# Recognition of a ferredoxin domain by a helical minibinder

The target is a (2Fe-2S) ferredoxin domain-containing protein from Bacillota, and the sequence shown may represent just one domain of it.

Target sequence: MKITICMGSRCVMTGAMSIFDQLEALRDSSPDFDLEIETSTCMKKCKEDENGCPYVLIDGELIKKATFQGNLKKIVDAYQESLNKDN

The starting design is a minibinder of 91 residues: SKLILIKIIKKIANKLEKMPEVSPLQKNVILLIKKYIEQGKERLLGAMAIALTSIIEELKDDGIEIPKDIEELFEKMKKDPLYLKYDPKNN

The site on the target includes a loop bearing Met7, a helical stretch from Ser9 to Arg27, and a strand and loop from Ile37 to Lys44. The binder faces it with its second and third helices and its C-terminal end.

All structures and outcomes here are computed, and no verdict rests on a measured affinity. Each trial makes two changes to the current lead, the best binder design so far, so any explanation is an inference.

## Trial 1: R43Y + E57L

Both changes fall in the binder's third helix. Arg43 forms a salt bridge with target Asp21 and rests against Glu24 and Ala25, while binder Glu57 hydrogen-bonds to target Thr41. Carrying R43Y + E57L, the design is predicted to be a weaker binder than the current lead.

Tyr43 still touches target Asp21, and Leu57 still touches Thr41, but the salt bridge and hydrogen bond are gone. Binder Tyr86 also loses its bond to target Glu24. Giving up these polar pairings is the likely cost.

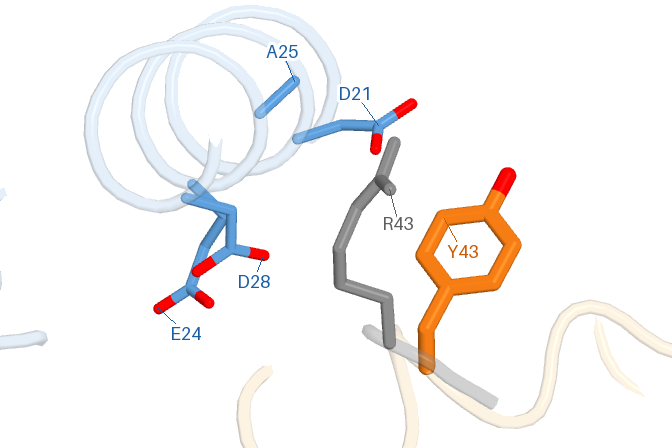
R43Y beside target Asp21, Glu24 and Ala25, with the old side chain in gray, the new one in orange and target residues in blue. Dashes in these pictures mark polar contacts in a single prediction; some don't hold up in repeat predictions, and the text doesn't count them.

## Trial 2: Q26N + L44Y

Gln26, in the second helix, only grazes target Ser9. Leu44, in the third, lies across target Met17, Phe20 and Asp21. In a word, the prediction for Q26N + L44Y is worse.

Asn26 hydrogen-bonds to target Ser9, while binder Glu58 loses its bonds to that residue. Tyr44 bonds to target Asp21 but leaves Met17. The new polar contact may be a poor trade for covering a hydrophobic methionine.

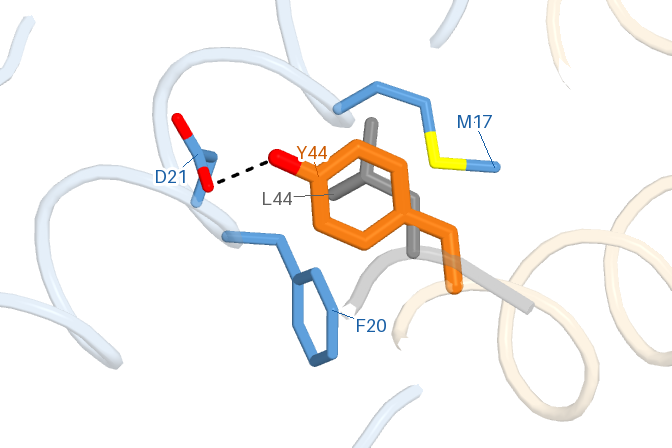
L44Y with target Met17, Phe20 and Asp21.

## Trial 3: A51L + E57S

Ala51, in the third helix, lies just within reach of target Met7, Val12 and Met17, and binder Glu57 bonds to target Thr41. Relative to the current lead, A51L + E57S is predicted to bind far worse.

Leu51 presses against those hydrophobic residues, but binder Ala47 loses target Met7, and Ser57 makes no lasting contact. The leucine may wedge the helix out of position, the serine may be too short to reach Thr41, or both.

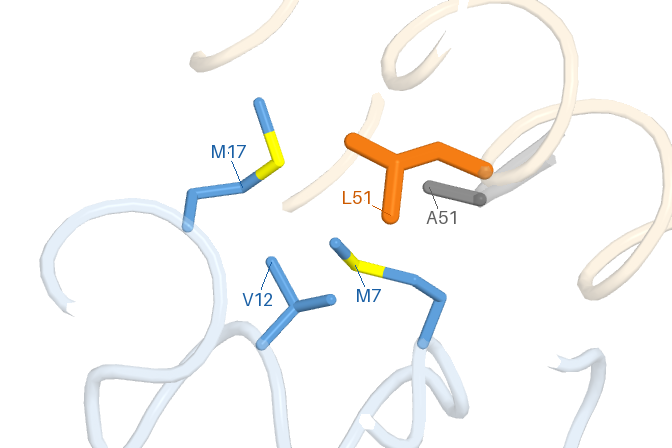
A51L with target Met7, Val12 and Met17.

## Trial 4: Q26N + N28L

In the second helix, Gln26 brushes target Ser9 and Asn28 leans on target Met13. When Q26N + N28L is introduced into the current lead, predicted binding holds steady.

Leu28 keeps the Met13 contact. Asn26 again bonds to target Ser9 as binder Glu58 lets go, suggesting that one partner simply replaces another. Since Q26N is tolerated here, suspicion for the second trial's decline shifts toward L44Y.

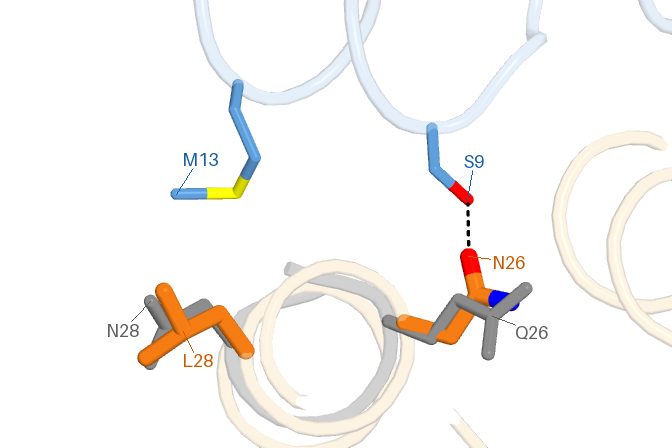
N28L and Q26N with target Ser9 and Met13.

## Trial 5: D69E + P88K

Asp69, in the fourth helix, has no stable target contact. Pro88, in the binder's tail, skims target Glu38 and Thr39. With D69E + P88K, the design is expected to bind no differently from the current lead.

Glu69 stays off the interface. Lys88 lies against target Glu38 and Ser40 and forms a backbone-to-backbone hydrogen bond with Thr39. Unlike proline, lysine has a backbone NH to offer a strand, yet the added contacts bring no evident gain.

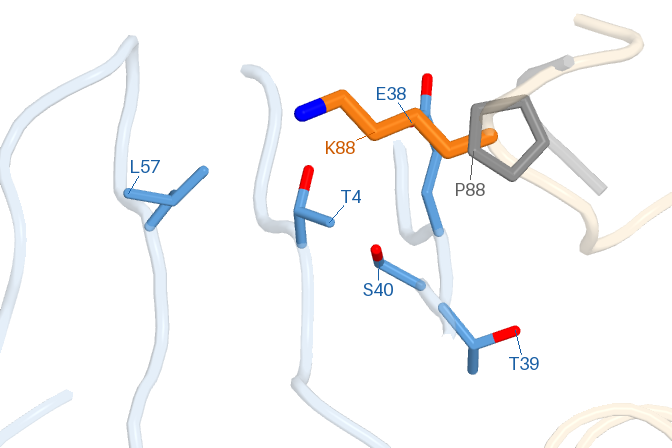
P88K with target Thr4, Glu38, Thr39 and Ser40.

## Trial 6: A47P + I50D

In the third helix, Ala47 nestles against target Met7, Met17 and Phe20, and Ile50 covers target Met7, Thr39 and Thr41. The computed effect of A47P + I50D is best summed up as neutral.

Pro47 keeps the alanine's partners and adds target Thr39, to which Asp50 hydrogen-bonds. Binder Lys41 gains a salt bridge with target Asp21, while binder Tyr86 loses its bonds to target Glu24 and Thr39. Gains and losses may cancel.

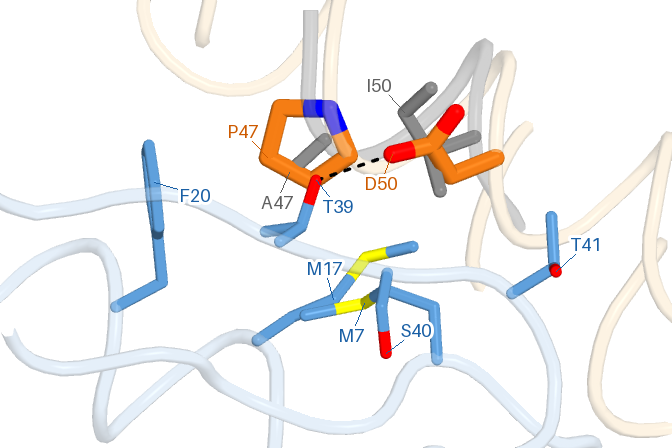
A47P and I50D with target Met7, Met17, Phe20, Thr39 and Thr41.

## Trial 7: L44F + K85L

Binder Leu44 spans target Met17, Phe20 and Asp21. Lys85, in the fifth helix, sits near the like-charged target Arg27. Compared with the current lead, L44F + K85L is predicted to bind about the same.

Phe44 retains the leucine's contacts, including the Met17 contact that tyrosine lost, so an aromatic ring seems acceptable here. Leu85 removes the charge opposition, but binder Tyr86 loses its hold on target Phe20 and its bond to Glu24, perhaps offsetting any benefit.

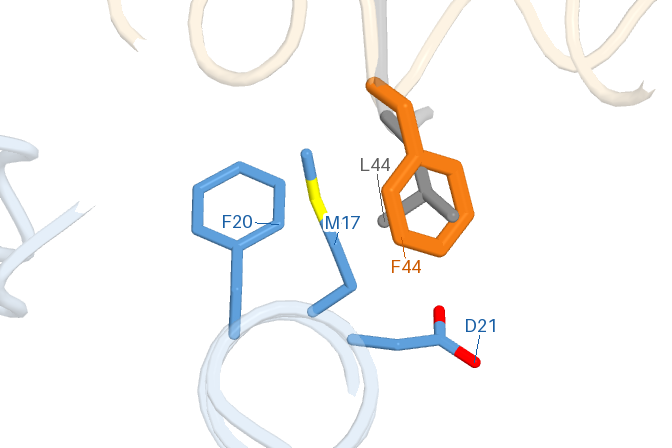
L44F with target Met17, Phe20 and Asp21.

## Trial 8: K35R + P88A

Lys35, in the second helix, makes no persistent target contact, and Pro88 sits loosely by target Glu38 and Thr39. When K35R + P88A enters the current lead, predicted binding improves, and both changes are carried forward.

Arg35 remains out of contact. Ala88 settles against target Glu38 and Ser40 and pairs its backbone with Thr39, while binder Asn91 gains a hydrogen bond to target Glu38. Lysine made the same backbone bond without a gain, so a small side chain may let the tail seat better. A contribution from Arg35 cannot be excluded.

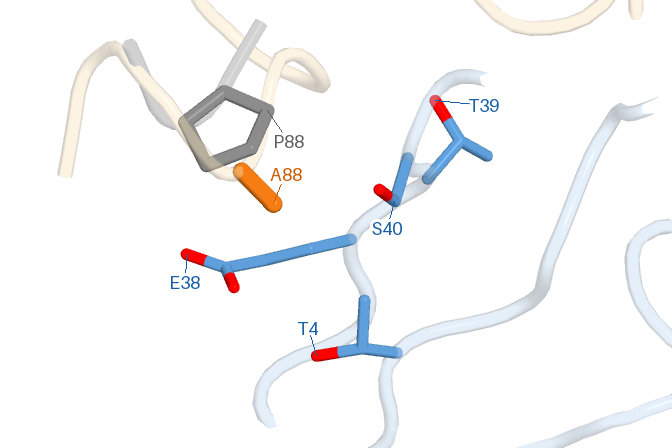
P88A with target Thr4, Glu38, Thr39 and Ser40.

## Trial 9: K2I + K18A

Lys2 and Lys18 belong to the binder's first helix, and neither engages the target. Carrying K2I + K18A, the design is expected to bind about as well as the current lead.

The replacements also stay clear of the interface, consistent with these positions mattering little to recognition.

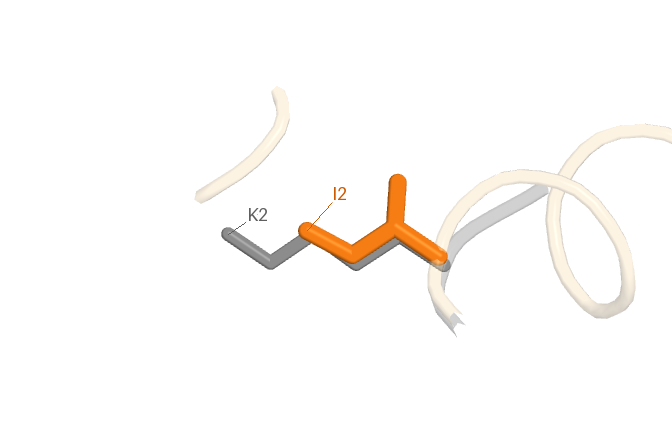
K2I, with no target residue near enough to be drawn.

## Trial 10: I8T + A88K

Ile8, in the first helix, has no regular target contact. Ala88 lies on target Glu38 and Ser40 and bonds to the Thr39 backbone. The one-word forecast for I8T + A88K is worse.

Lys88 keeps the backbone bond but loses target Ser40. Binder Asn91 releases target Glu38, and binder Leu44 leaves target Met17. This fits a preference for a small residue at position 88, although Thr8, still out of contact, could disturb the binder's own packing.

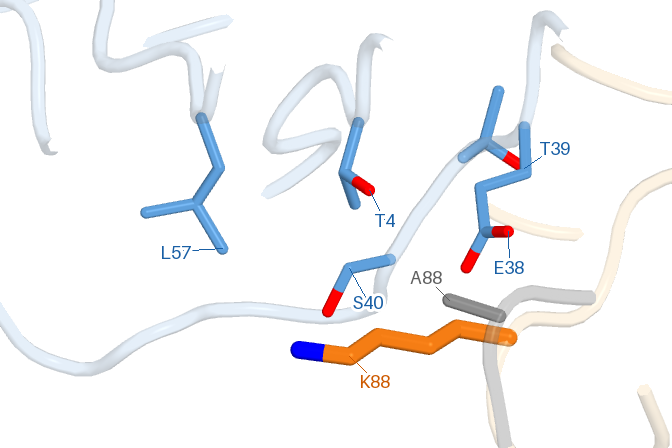
A88K with target Thr4, Glu38, Thr39 and Ser40.

## Trial 11: V29P + L44V

Val29, in the second helix, touches target Ser9, Val12 and Met13, while binder Leu44 covers target Met17, Phe20 and Asp21. Relative to the current lead, V29P + L44V is expected to bind much the same.

Both replacements keep their predecessors' partners, with some reshuffling nearby: binder Met48 gains target Met17 as binder Ala47 loses it. Nonpolar character appears to matter more than exact shape at these two positions.

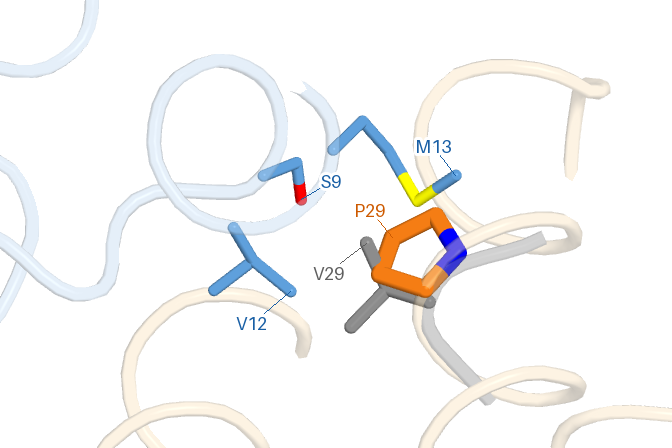
V29P with target Ser9, Val12 and Met13.

## Trial 12: L44E + A47M

Binder Leu44 and Ala47 share target Met17 and Phe20, with the leucine also reaching Asp21 and the alanine Met7. When L44E + A47M is introduced, modelled binding declines.

Glu44 leaves target Met17 and places a negative charge beside Asp21. That aspartate loses its salt bridge with binder Arg43, though it gains binder Lys41 and Tyr36 as partners. Met47 keeps the alanine's contacts and adds target Thr39. Charge repulsion and lost hydrophobic cover are plausible causes, but the methionine's bulk may contribute.

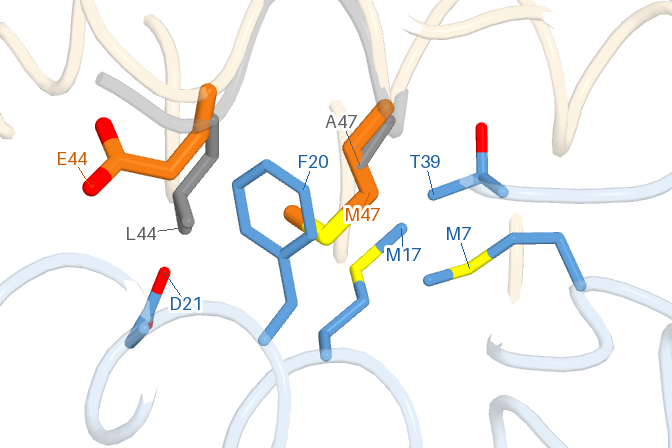
A47M and L44E with target Met7, Met17, Phe20, Asp21 and Thr39.

## Trial 13: K60E + F74L

Neither Lys60, in the third helix, nor Phe74, in the fourth, maintains contact with the target. With K60E + F74L, the design is predicted to be a stronger binder than the current lead, and it takes over that role.

The new residues make no stable target contact either, and binder Ser54 loses a bond to the backbone of target Met7. The contacts do not explain the gain, which may arise indirectly through the binder's charge or internal packing.

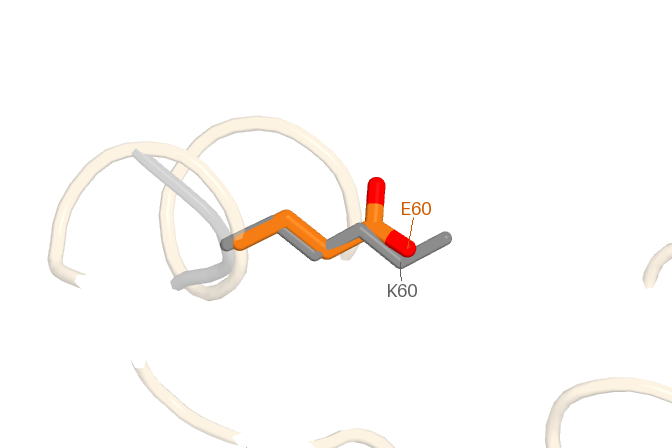
K60E, which has no target residue close enough to show.

## Trial 14: A47Q + N91M

Binder Ala47 faces target Met7, Met17 and Phe20, and the terminal Asn91 hydrogen-bonds to target Glu38. In a word, A47Q + N91M is predicted to be worse.

Gln47 keeps those neighbours and bonds to target Thr39, while binder Tyr86 loses a backbone bond to that threonine. Met91 touches target Glu38 without bonding to it. As with methionine earlier, a long side chain at position 47 may crowd the site, though the lost terminal bond could also be responsible.

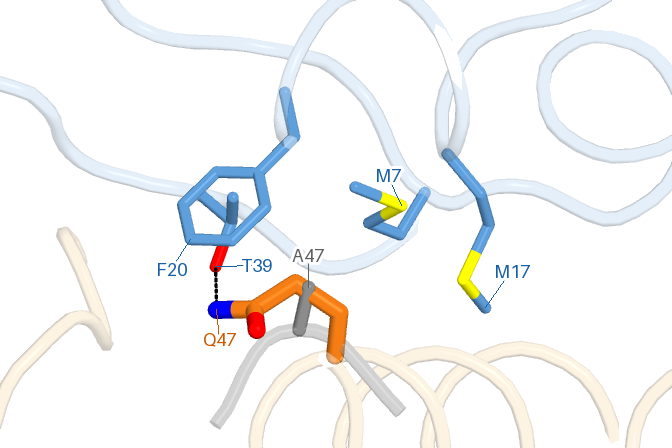
A47Q with target Met7, Met17, Phe20 and Thr39.

## Trial 15: L25K + S54N

Leu25, in the second helix, rests on target Ser9, Arg10 and Met13. Ser54, in the third, now touches target Thr41 and bonds to the Cys42 backbone. Against the current lead, L25K + S54N is predicted to bind worse.

Asn54 preserves the serine's interactions and adds target Met7 and Gly8. Lys25 loses target Met13 and brings a positive charge close to Arg10, making it the likelier liability.

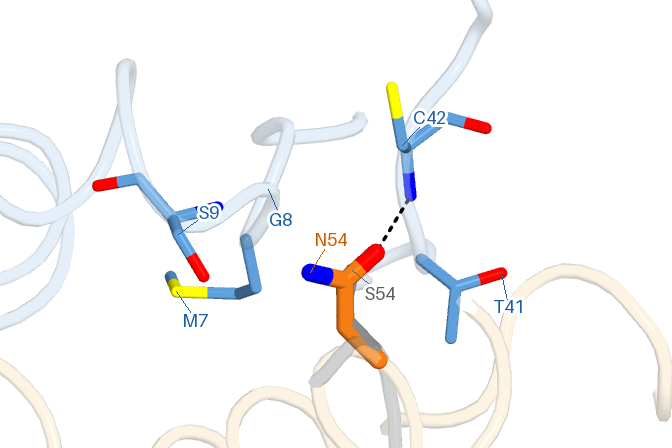
S54N with target Met7, Gly8, Ser9, Thr41 and Cys42.

## Trial 16: L25W + V29N

Binder Leu25 and Val29 together cover target Ser9, Arg10, Val12 and Met13. When L25W + V29N is made in the current lead, predicted binding falls.

Trp25 retains only target Met13. Asn29 keeps target Val12 and bonds to the Ser9 backbone, but leaves Met13. A bulky ring and a polar amide apparently fit this patch less well than two aliphatic side chains.

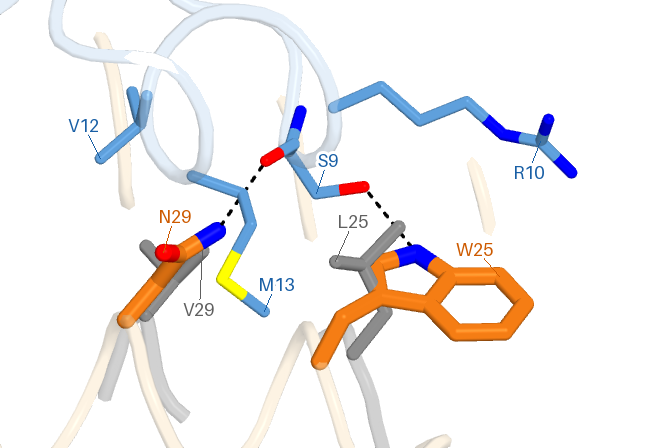
V29N and L25W with target Ser9, Arg10, Val12 and Met13.

## Trial 17: M48N + Y86F

Met48, in the third helix, makes glancing contact with target Met17. Tyr86, in the fifth, lies against target Phe20 and Glu24, hydrogen-bonds to Glu24, and bonds through its backbone to Thr39. Carrying M48N + Y86F, the design is expected to be a weaker binder than the current lead.

Phe86 keeps everything except the Glu24 hydrogen bond, which points to the missing hydroxyl. However, that bond also disappeared in two neutral trials. Asn48 still only grazes target Met17, and its polarity beside this hydrophobic residue may share the blame.

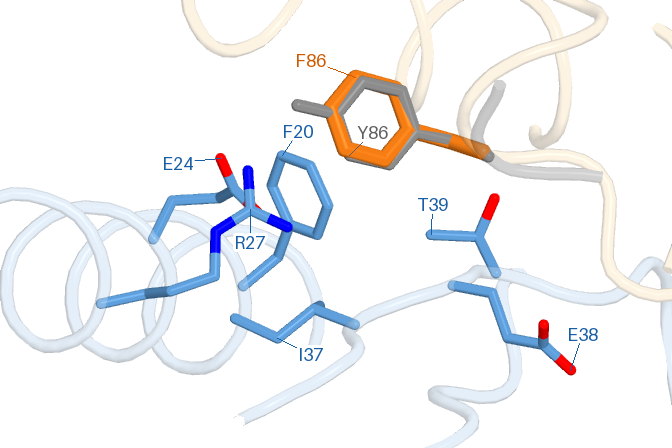
Y86F with target Phe20, Glu24, Arg27 and Thr39.

## Trial 18: I50V + A88Q

Binder Ile50 now spans target Met7, Thr39, Ser40 and Thr41, while binder Ala88 lies along target Glu38 to Ser40. The predicted result of I50V + A88Q comes down to one word: worse.

Both replacements keep their partners, and Gln88 adds target Thr4, so the contacts offer no clear explanation. Valine may fill the space less fully, or position 88 may again be better served by a small residue.

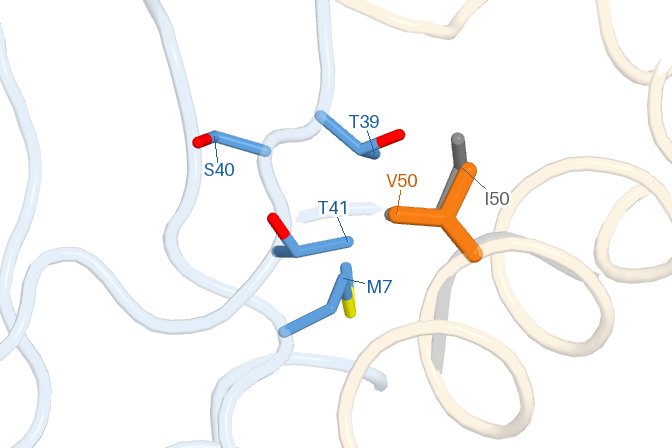
I50V with target Met7, Thr39, Ser40 and Thr41.

## The final design

The best design comes from trial 13 and carries K35R + K60E + F74L + P88A. It is predicted to bind far better than the starting design, and its interface is modelled with confidence. Of the four changed residues, only Ala88 makes sustained contact with the target.

Final sequence: SKLILIKIIKKIANKLEKMPEVSPLQKNVILLIKRYIEQGKERLLGAMAIALTSIIEELEDDGIEIPKDIEELLEKMKKDPLYLKYDAKNN

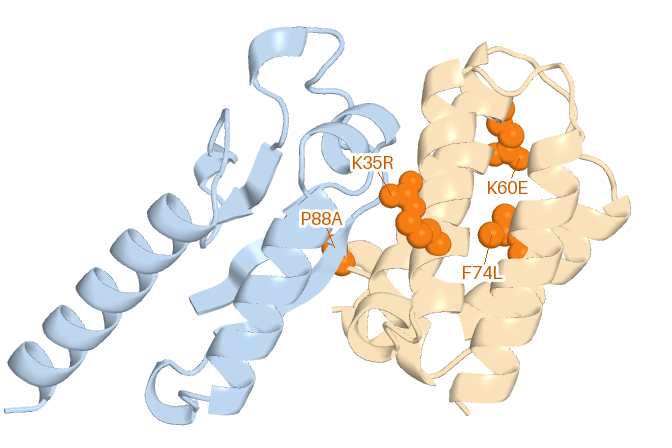
The final complex, with the target in pale blue, the binder in pale orange and the side chains that differ from the start as orange spheres.

## What this target wants from a binder

The predictions favor nonpolar cover for the target's methionine-rich surface. Binder Leu25 and Val29 suit the patch around target Val12 and Met13, with proline tolerated at position 29. Binder position 44 accepts leucine, phenylalanine or valine, all of which keep contact with target Met17 and Phe20. Compact residues appear preferable at binder positions 47 and 51, while Ile50 bridges target Met7 and the strand.

Around this centre, the favored design pairs binder Arg43 with target Asp21, Glu57 with Thr41, Glu58 with Ser9, Asp61 with Lys44, and Tyr86 with Glu24. In the binder's tail, the models favor a small residue with a free backbone NH at position 88, lying against the target strand at Thr39, and Asn91 bonded to target Glu38.

The predictions argue against like charges beside target Arg10 or Asp21, long side chains at binder positions 47 and 88, added bulk at 25 or 51, and trading nonpolar cover at 29 or 44 for a hydrogen bond. Because every change was tested with a partner, these preferences remain inferences.